The binder covers a mostly helical face of the ribonuclease VapC from Alphaproteobacteria, where exposed hydrophobic side chains lie among charged ones, several of them arginines. It is a 113-residue nanobody, numbered sequentially along its chain and not by an antibody scheme. All structures and outcomes here are computed, and real binding may differ.

Target sequence: MIAIDTNIVVRLLTRDEAQWARAHALVRDNEVFVASTVVLEADWVLRSVHRYARQEIVRALEMFSRLPRVRFQEPERVAAALQMAGEGVDLADALHLAAADGCEALVTFDRRFARLAAGARPPVREP

Starting nanobody: EVQLVESGGGVVQPGGSLRLSCVASRITSSLLRAAWYRQTPGNQRDWLATIGVLGSTTYADSVKGRFTVSRDNAKNTVYLQMNSLRPEDTALYYCRDDFYDYWGQGTLVTVSS

At the start, the binder's CDR1 lies against target Met63, Phe64 and Leu67 and reaches across to Glu17 and Trp20. CDR2 covers the target around Leu13 and Ala60, while CDR3 spans target His24, Val27 and Pro68. Each mutant is compared with the parent sequence, meaning the best design up to that point.

## Mutant 1

The predicted interface with p.Leu32Phe, p.Thr57Glu and p.Asp98Gly is likely about equal to that of the parent sequence, which is kept. In CDR1, the larger Phe32 still rests on target Met63, Phe64 and Leu67 and adds Leu13. Binder positions 57 (CDR2) and 98 (CDR3) only graze the target before and after, which may explain why changing their charge shows little net effect.

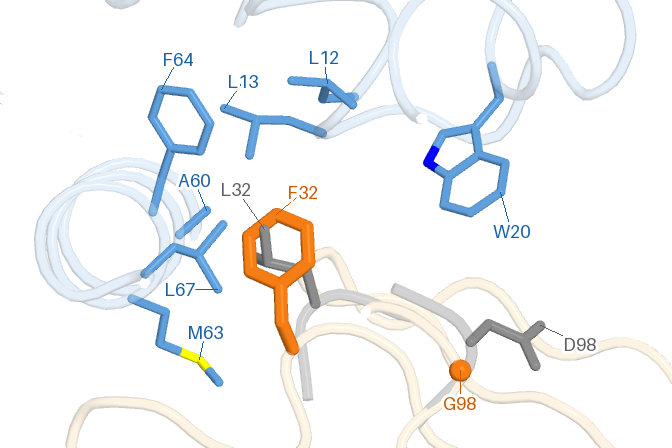
p.Leu32Phe and p.Asp98Gly near target Leu13, Trp20, Met63, Phe64 and Leu67, with old side chains in gray, new ones in orange and target residues in blue. In every panel, a dashed line is a polar contact in that particular model; the text goes by what most predictions agree on, which may be fewer bonds.

## Mutant 2

For the p.Phe99Met mutant, we'd expect stronger binding, and it becomes the parent sequence. In CDR3, Phe99 lies against target Leu12, His24, Val27 and Leu67, with backbone hydrogen bonds to His24 and Arg28. Met99 keeps only the His24 bond and the packing on His24 and Val27. These contacts do not explain the gain, though a flexible hydrophobic chain may fit more easily than a rigid ring.

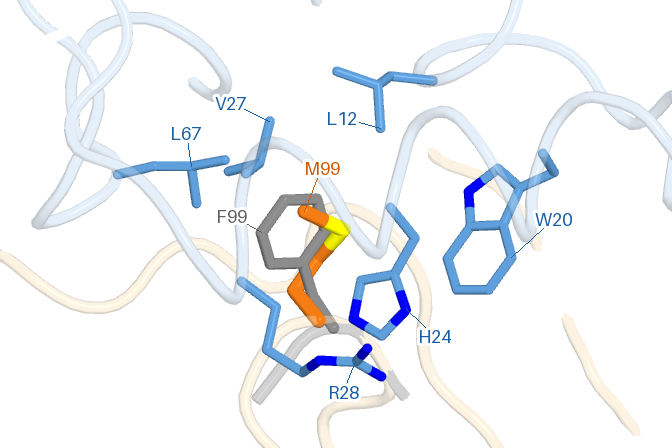
p.Phe99Met among target Leu12, His24, Val27, Arg28 and Leu67.

## Mutant 3

With p.Thr28Pro, p.Ser56Thr and p.Tyr100Phe in place, the target is predicted to be engaged far worse, so the parent sequence stays. In the parent, binder Thr28 (CDR1) brushes target Arg66 and Pro68, Ser56 (CDR2) leans on target Arg15, and Tyr100 (CDR3) covers target Leu67 and Pro68. The mutant cannot be placed reliably, leaving no new contacts to interpret and no single mutation to blame.

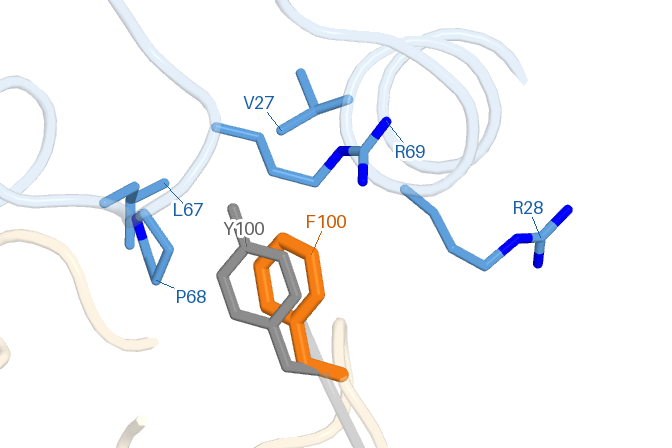
p.Tyr100Phe, overlaid on the parent's pose, beside target Val27, Leu67, Pro68 and Arg69.

## Mutant 4

Modelled with the target, the CDR1 mutant carrying p.Ser30Pro and p.Arg33Gly appears to be a stronger binder, and both mutations are carried forward. Pro30 gives up serine's hydrogen bond to the backbone of target Met63, but its nonpolar ring lies against Met63, Arg66 and Leu67. Gly33 has no lasting contact, whereas arginine paired with target Glu17 and rested on Trp20.

CDR2 also adjusts: binder Thr50 replaces Ser56 against target Arg15, Leu54 reaches target Thr14, and Ser56 hydrogen-bonds to that threonine's backbone. Binder Tyr100 leaves target Leu67. The new packing may outweigh the lost salt bridge, but the two mutations cannot be judged separately.

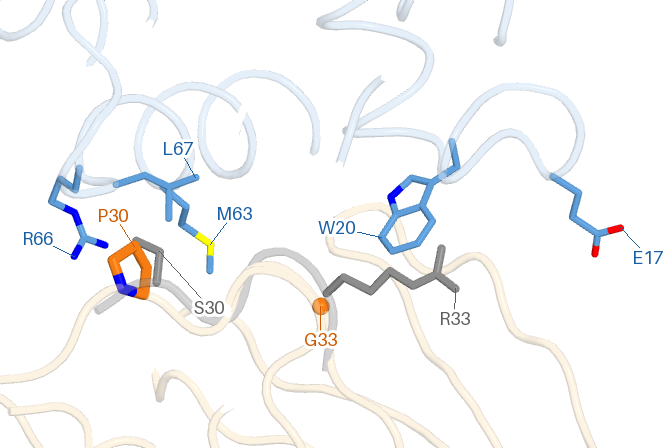
p.Ser30Pro and p.Arg33Gly with target Glu17, Trp20, Met63, Arg66 and Leu67.

## Mutant 5

The predicted interface with p.Ser29Tyr, p.Leu32Ile and p.Asp98Glu is likely better, making this the new parent sequence. In CDR1, Tyr29 lays a ring on target Leu67 and Pro68, where serine made no stable contact. Ile32 stays on target Met63 and Phe64 and trades Leu13 for Leu67. Glu98 preserves what aspartate does in the parent: a salt bridge to target Arg15, packing on Trp20 and a backbone hydrogen bond to His24.

Binder Tyr100 gains target Val27, Leu67 and a hydrogen bond to the Arg69 backbone. Binder Met99 loses a contact it had regained with target Leu12, and binder Asp101 loses a salt bridge to target Arg28. Fuller burial of target Leu67 is a plausible source of the joint gain.

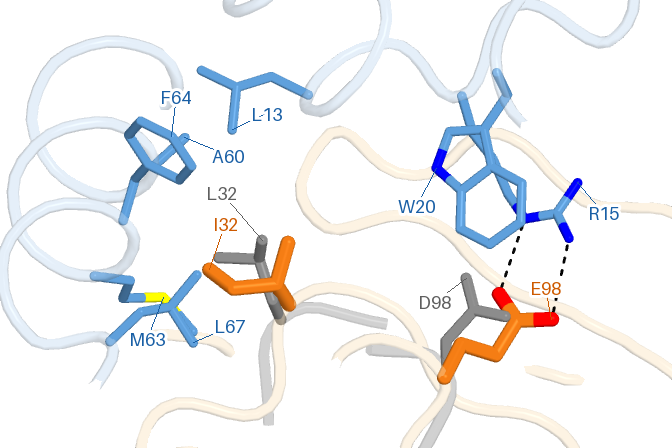
p.Leu32Ile and p.Asp98Glu with target Arg15, Trp20, Met63, Phe64 and Leu67.

## Mutant 6

For the mutant with p.Tyr29Phe and p.Leu54Tyr, we'd expect far weaker binding, and neither mutation is kept. The first removes a hydroxyl from the ring on target Leu67 and Pro68. The second enlarges a CDR2 leucine nestled among target Leu13, Thr14, Leu46, Tyr52, Glu56 and Ala60. Tyrosine may be too bulky for that pocket, but the model finds no dependable arrangement to show this.

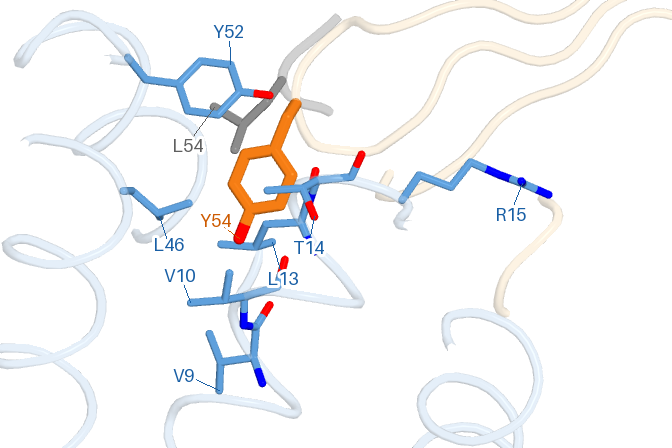
p.Leu54Tyr, superimposed on the parent's pose, near target Leu13, Thr14, Leu46 and Tyr52.

## Mutant 7

With p.Pro30Ser, p.Met99Ile and p.Tyr100Asn in place, predicted engagement is far poorer, and the parent sequence stands. Ser30 recovers its hydrogen bond to target Met63 but leaves Arg66 and Leu67, and Ile99 loses target Val27. Tyr100 spans target Val27, Arg28, Leu67, Pro68 and Arg69, whereas the small, polar Asn100 merely skims Leu67. Binder Thr28 also loses its backbone hydrogen bond to target Arg66, and binder Tyr29 lifts off target Leu67 and Pro68. Both loops thus seem to loosen around the same hydrophobic patch.

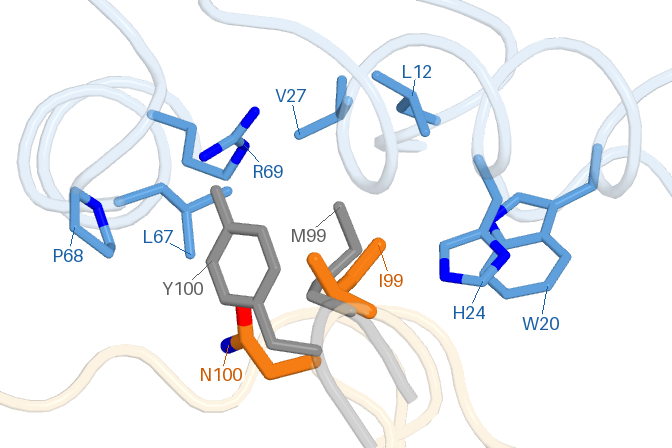
p.Met99Ile and p.Tyr100Asn beside target His24, Val27, Leu67, Pro68 and Arg69.

## Mutant 8

In the modelled complex, the mutant with p.Thr28Ser, p.Tyr29Phe and p.Ser56Trp looks like a weaker binder and is set aside. Ser28 retains the backbone hydrogen bond to target Arg66, while Phe29 holds target Pro68 but loses Leu67. Trp56 keeps serine's bond to the target Thr14 backbone, adds one to Leu13, and lies against Thr14 and Arg15. However, binder Val53 loses target Leu13. The added contacts apparently fail to make up for the hydrophobic packing lost.

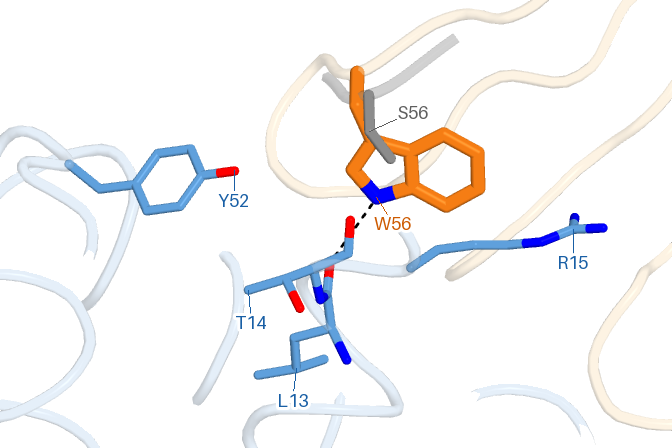
p.Ser56Trp next to target Leu13, Thr14, Arg15 and Tyr52.

## Mutant 9

The predicted interface with p.Leu31Phe and p.Ile32Ser is likely far worse, so the parent sequence is unchanged. Binder position 31 hardly meets target Met63 with either side chain. Ser32 keeps target Leu67 but uncovers Met63 and Phe64, which a small polar residue is poorly suited to bury, so it is the likelier cause. Binder Met99 gains target Leu12, but binder Tyr29, Leu54 and Ser56 lose their links to target Leu67, Leu46 and Thr14, respectively.

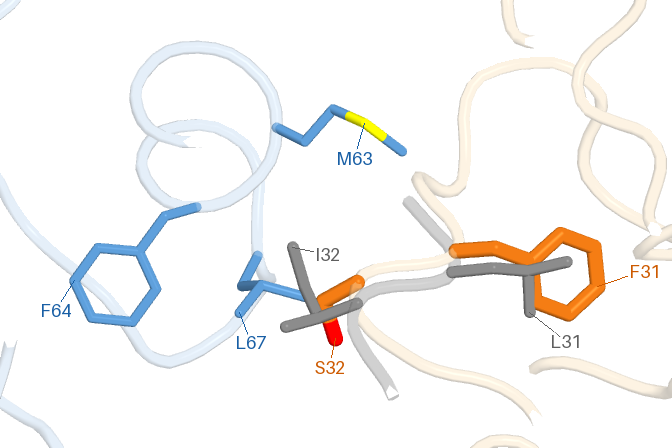
p.Ile32Ser and p.Leu31Phe facing target Met63, Phe64 and Leu67.

## Mutant 10

For the mutant with p.Thr50Glu, p.Leu54Ile and p.Tyr100Phe, we'd expect weaker binding, and it is not adopted. Glu50 turns threonine's packing on target Arg15 into a salt bridge. Ile54 gains target Ile57 but loses Leu13 and Leu46. Phe100, lacking a hydroxyl, loses the hydrogen bond to the target Arg69 backbone, along with Val27 and Arg28. Any benefit from the new charge pair seems too small to offset these losses.

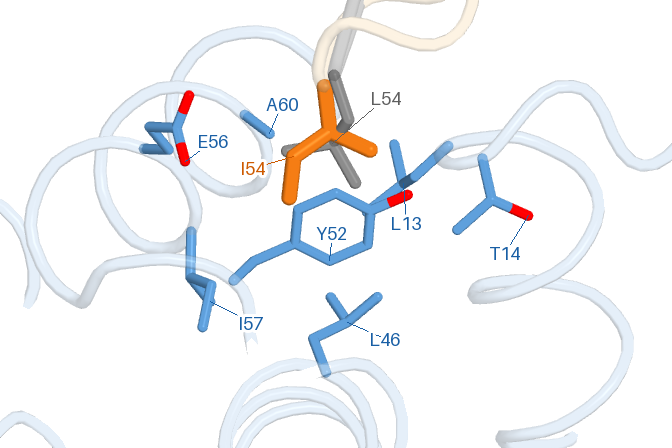
p.Leu54Ile among target Leu13, Leu46, Tyr52, Ile57 and Ala60.

## Mutant 11

With p.Thr28Lys and p.Tyr100Asn in place, the target is predicted to be held far less well, and both mutations are dropped. Lys28 keeps the backbone hydrogen bond to target Arg66, though it brings positive charge near that arginine. Asn100 again replaces tyrosine's broad contact with a light touch on target Leu67, which binder Tyr29 also loses. The missing ring is the more visible explanation.

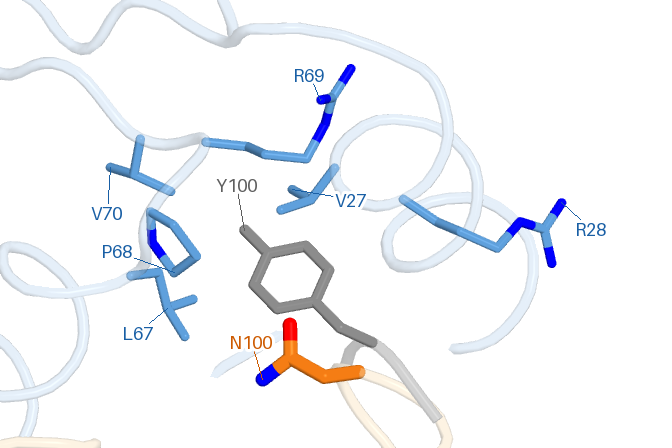
p.Tyr100Asn beside target Val27, Arg28, Leu67, Pro68 and Arg69.

## Mutant 12

Modelled on the target, the mutant with p.Pro30Ser, p.Glu98Asp and p.Tyr100Asn appears to bind far more weakly, and the parent sequence remains. Asp98 reproduces glutamate's contacts. Ser30 hydrogen-bonds to target Met63 and Arg66 but leaves Leu67, and Asn100 only grazes target His24. Binder Tyr29 and Met99 also lose target Leu67, although Met99 gains Leu12, and binder Thr28 loses its bond to target Arg66. Polar contacts seem a poor substitute for covering this leucine.

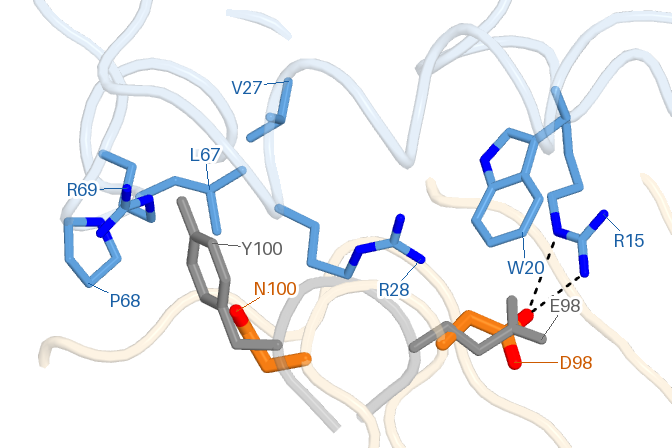
p.Tyr100Asn and p.Glu98Asp with target Arg15, Trp20, Val27, Leu67 and Pro68.

## Mutant 13

The predicted interface with p.Thr28Gly, p.Pro30Ser and p.Tyr100Phe is likely worse, so none is carried forward. Gly28 loses the backbone hydrogen bond to target Arg66, and Ser30 again exchanges proline's wider packing for a bond to target Met63. Phe100 retains only target Pro68 and Arg69. The decline is milder than in the Asn100 mutants, suggesting that a ring preserves part of tyrosine's role, although the accompanying mutations differ.

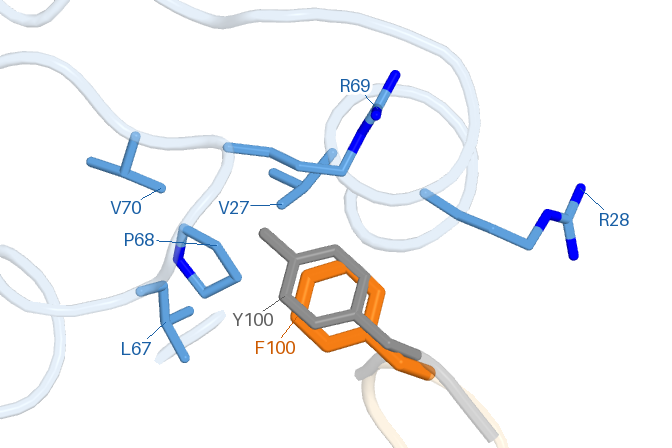
p.Tyr100Phe against target Val27, Arg28, Leu67, Pro68 and Arg69.

## Mutant 14

For the mutant with p.Pro30Tyr and p.Leu54Gly, we'd expect far weaker binding, and the parent sequence is retained. Tyr30 puts a large ring where proline fits against target Met63, Arg66 and Leu67. Gly54 removes the side chain that fills the target pocket around Leu13 and Leu46. Either could be disruptive, and the predicted complex is too uncertain to tell.

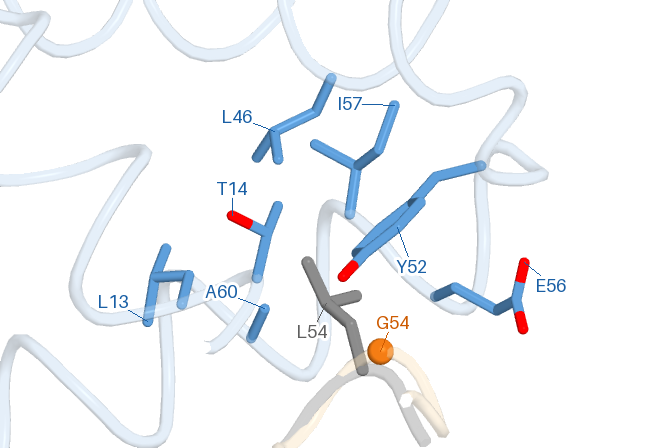
p.Leu54Gly with target Leu13, Thr14, Leu46, Tyr52 and Ala60.

## Mutant 15

With p.Leu54Ile alone, the target is predicted to be engaged less well, so leucine stays. Ile54 keeps most of the pocket contacts, adds target Ile57 and forms a hydrogen bond between its backbone and that of target Leu13, but loses Leu46. The two residues have the same size, so shape probably matters: leucine branches farther from the backbone and may reach deeper.

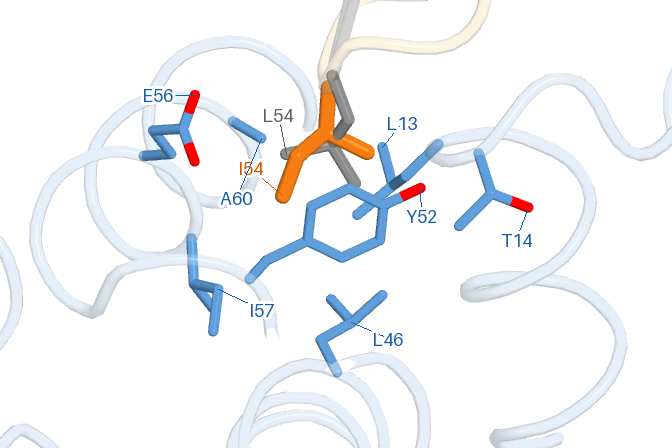
p.Leu54Ile surrounded by target Leu13, Thr14, Leu46, Tyr52, Glu56 and Ile57.

## Mutant 16

In the model, the mutant with p.Thr58Leu, p.Met99Arg and p.Tyr100Ile seems a far weaker binder and is discarded. Binder Thr58, in CDR2, only brushes target Glu17. Arg99 introduces charge where methionine meets target His24, Val27 and Leu67, and Ile100 lacks tyrosine's ring and hydroxyl. No trustworthy binding position emerges, so blaming the CDR3 mutations is an inference.

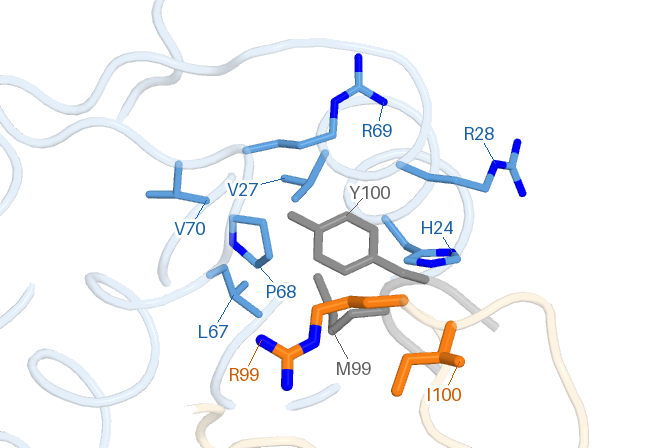
p.Met99Arg and p.Tyr100Ile, laid onto the parent's pose, near target His24, Val27, Arg28, Leu67 and Pro68.

## What the predictions favor

The best design is mutant 5, which carries p.Ser29Tyr, p.Ser30Pro, p.Leu32Ile, p.Arg33Gly, p.Asp98Glu and p.Phe99Met. Its interface is modelled with confidence and is predicted to be far better than the starting one.

Final nanobody: EVQLVESGGGVVQPGGSLRLSCVASRITYPLIGAAWYRQTPGNQRDWLATIGVLGSTTYADSVKGRFTVSRDNAKNTVYLQMNSLRPEDTALYYCRDEMYDYWGQGTLVTVSS

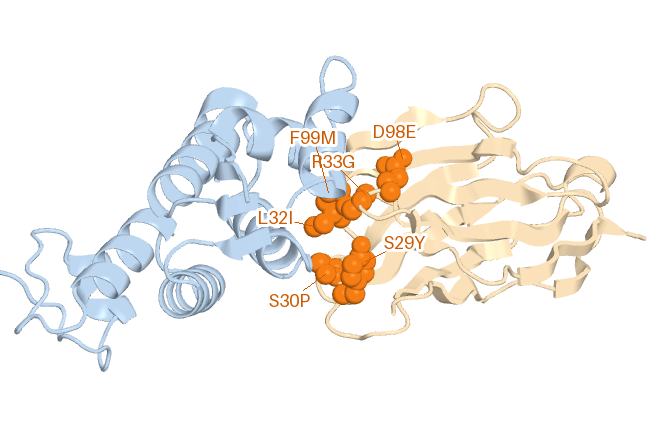
The whole final complex, with the target in pale blue, the binder in pale orange and side chains that differ from the start as orange spheres.

The predictions favor hydrophobic cover of the target patch formed by Met63, Phe64, Leu67 and Pro68. On the binder, that means tyrosine at 29, compact proline at 30 and a sizeable nonpolar residue at 32. In CDR3, they favor flexible methionine at 99 and tyrosine at 100, which offers both a broad ring and a hydrogen bond to the target Arg69 backbone. In CDR2, they favor leucine at 54, reaching target Leu46, with binder Val53 packed alongside. Either acidic residue at binder position 98 can pair with target Arg15, while the salt bridge to target Glu17 appears dispensable.

The changes to avoid are small polar residues at binder positions 32 and 100, charge at 99, and a different size or branching at 54. Only the preferences for Met99 over phenylalanine and Leu54 over isoleucine rest on single mutations, so the others are less certain. Overall, the predictions favor close-fitting nonpolar side chains over extra polar bonds gained at the cost of packing.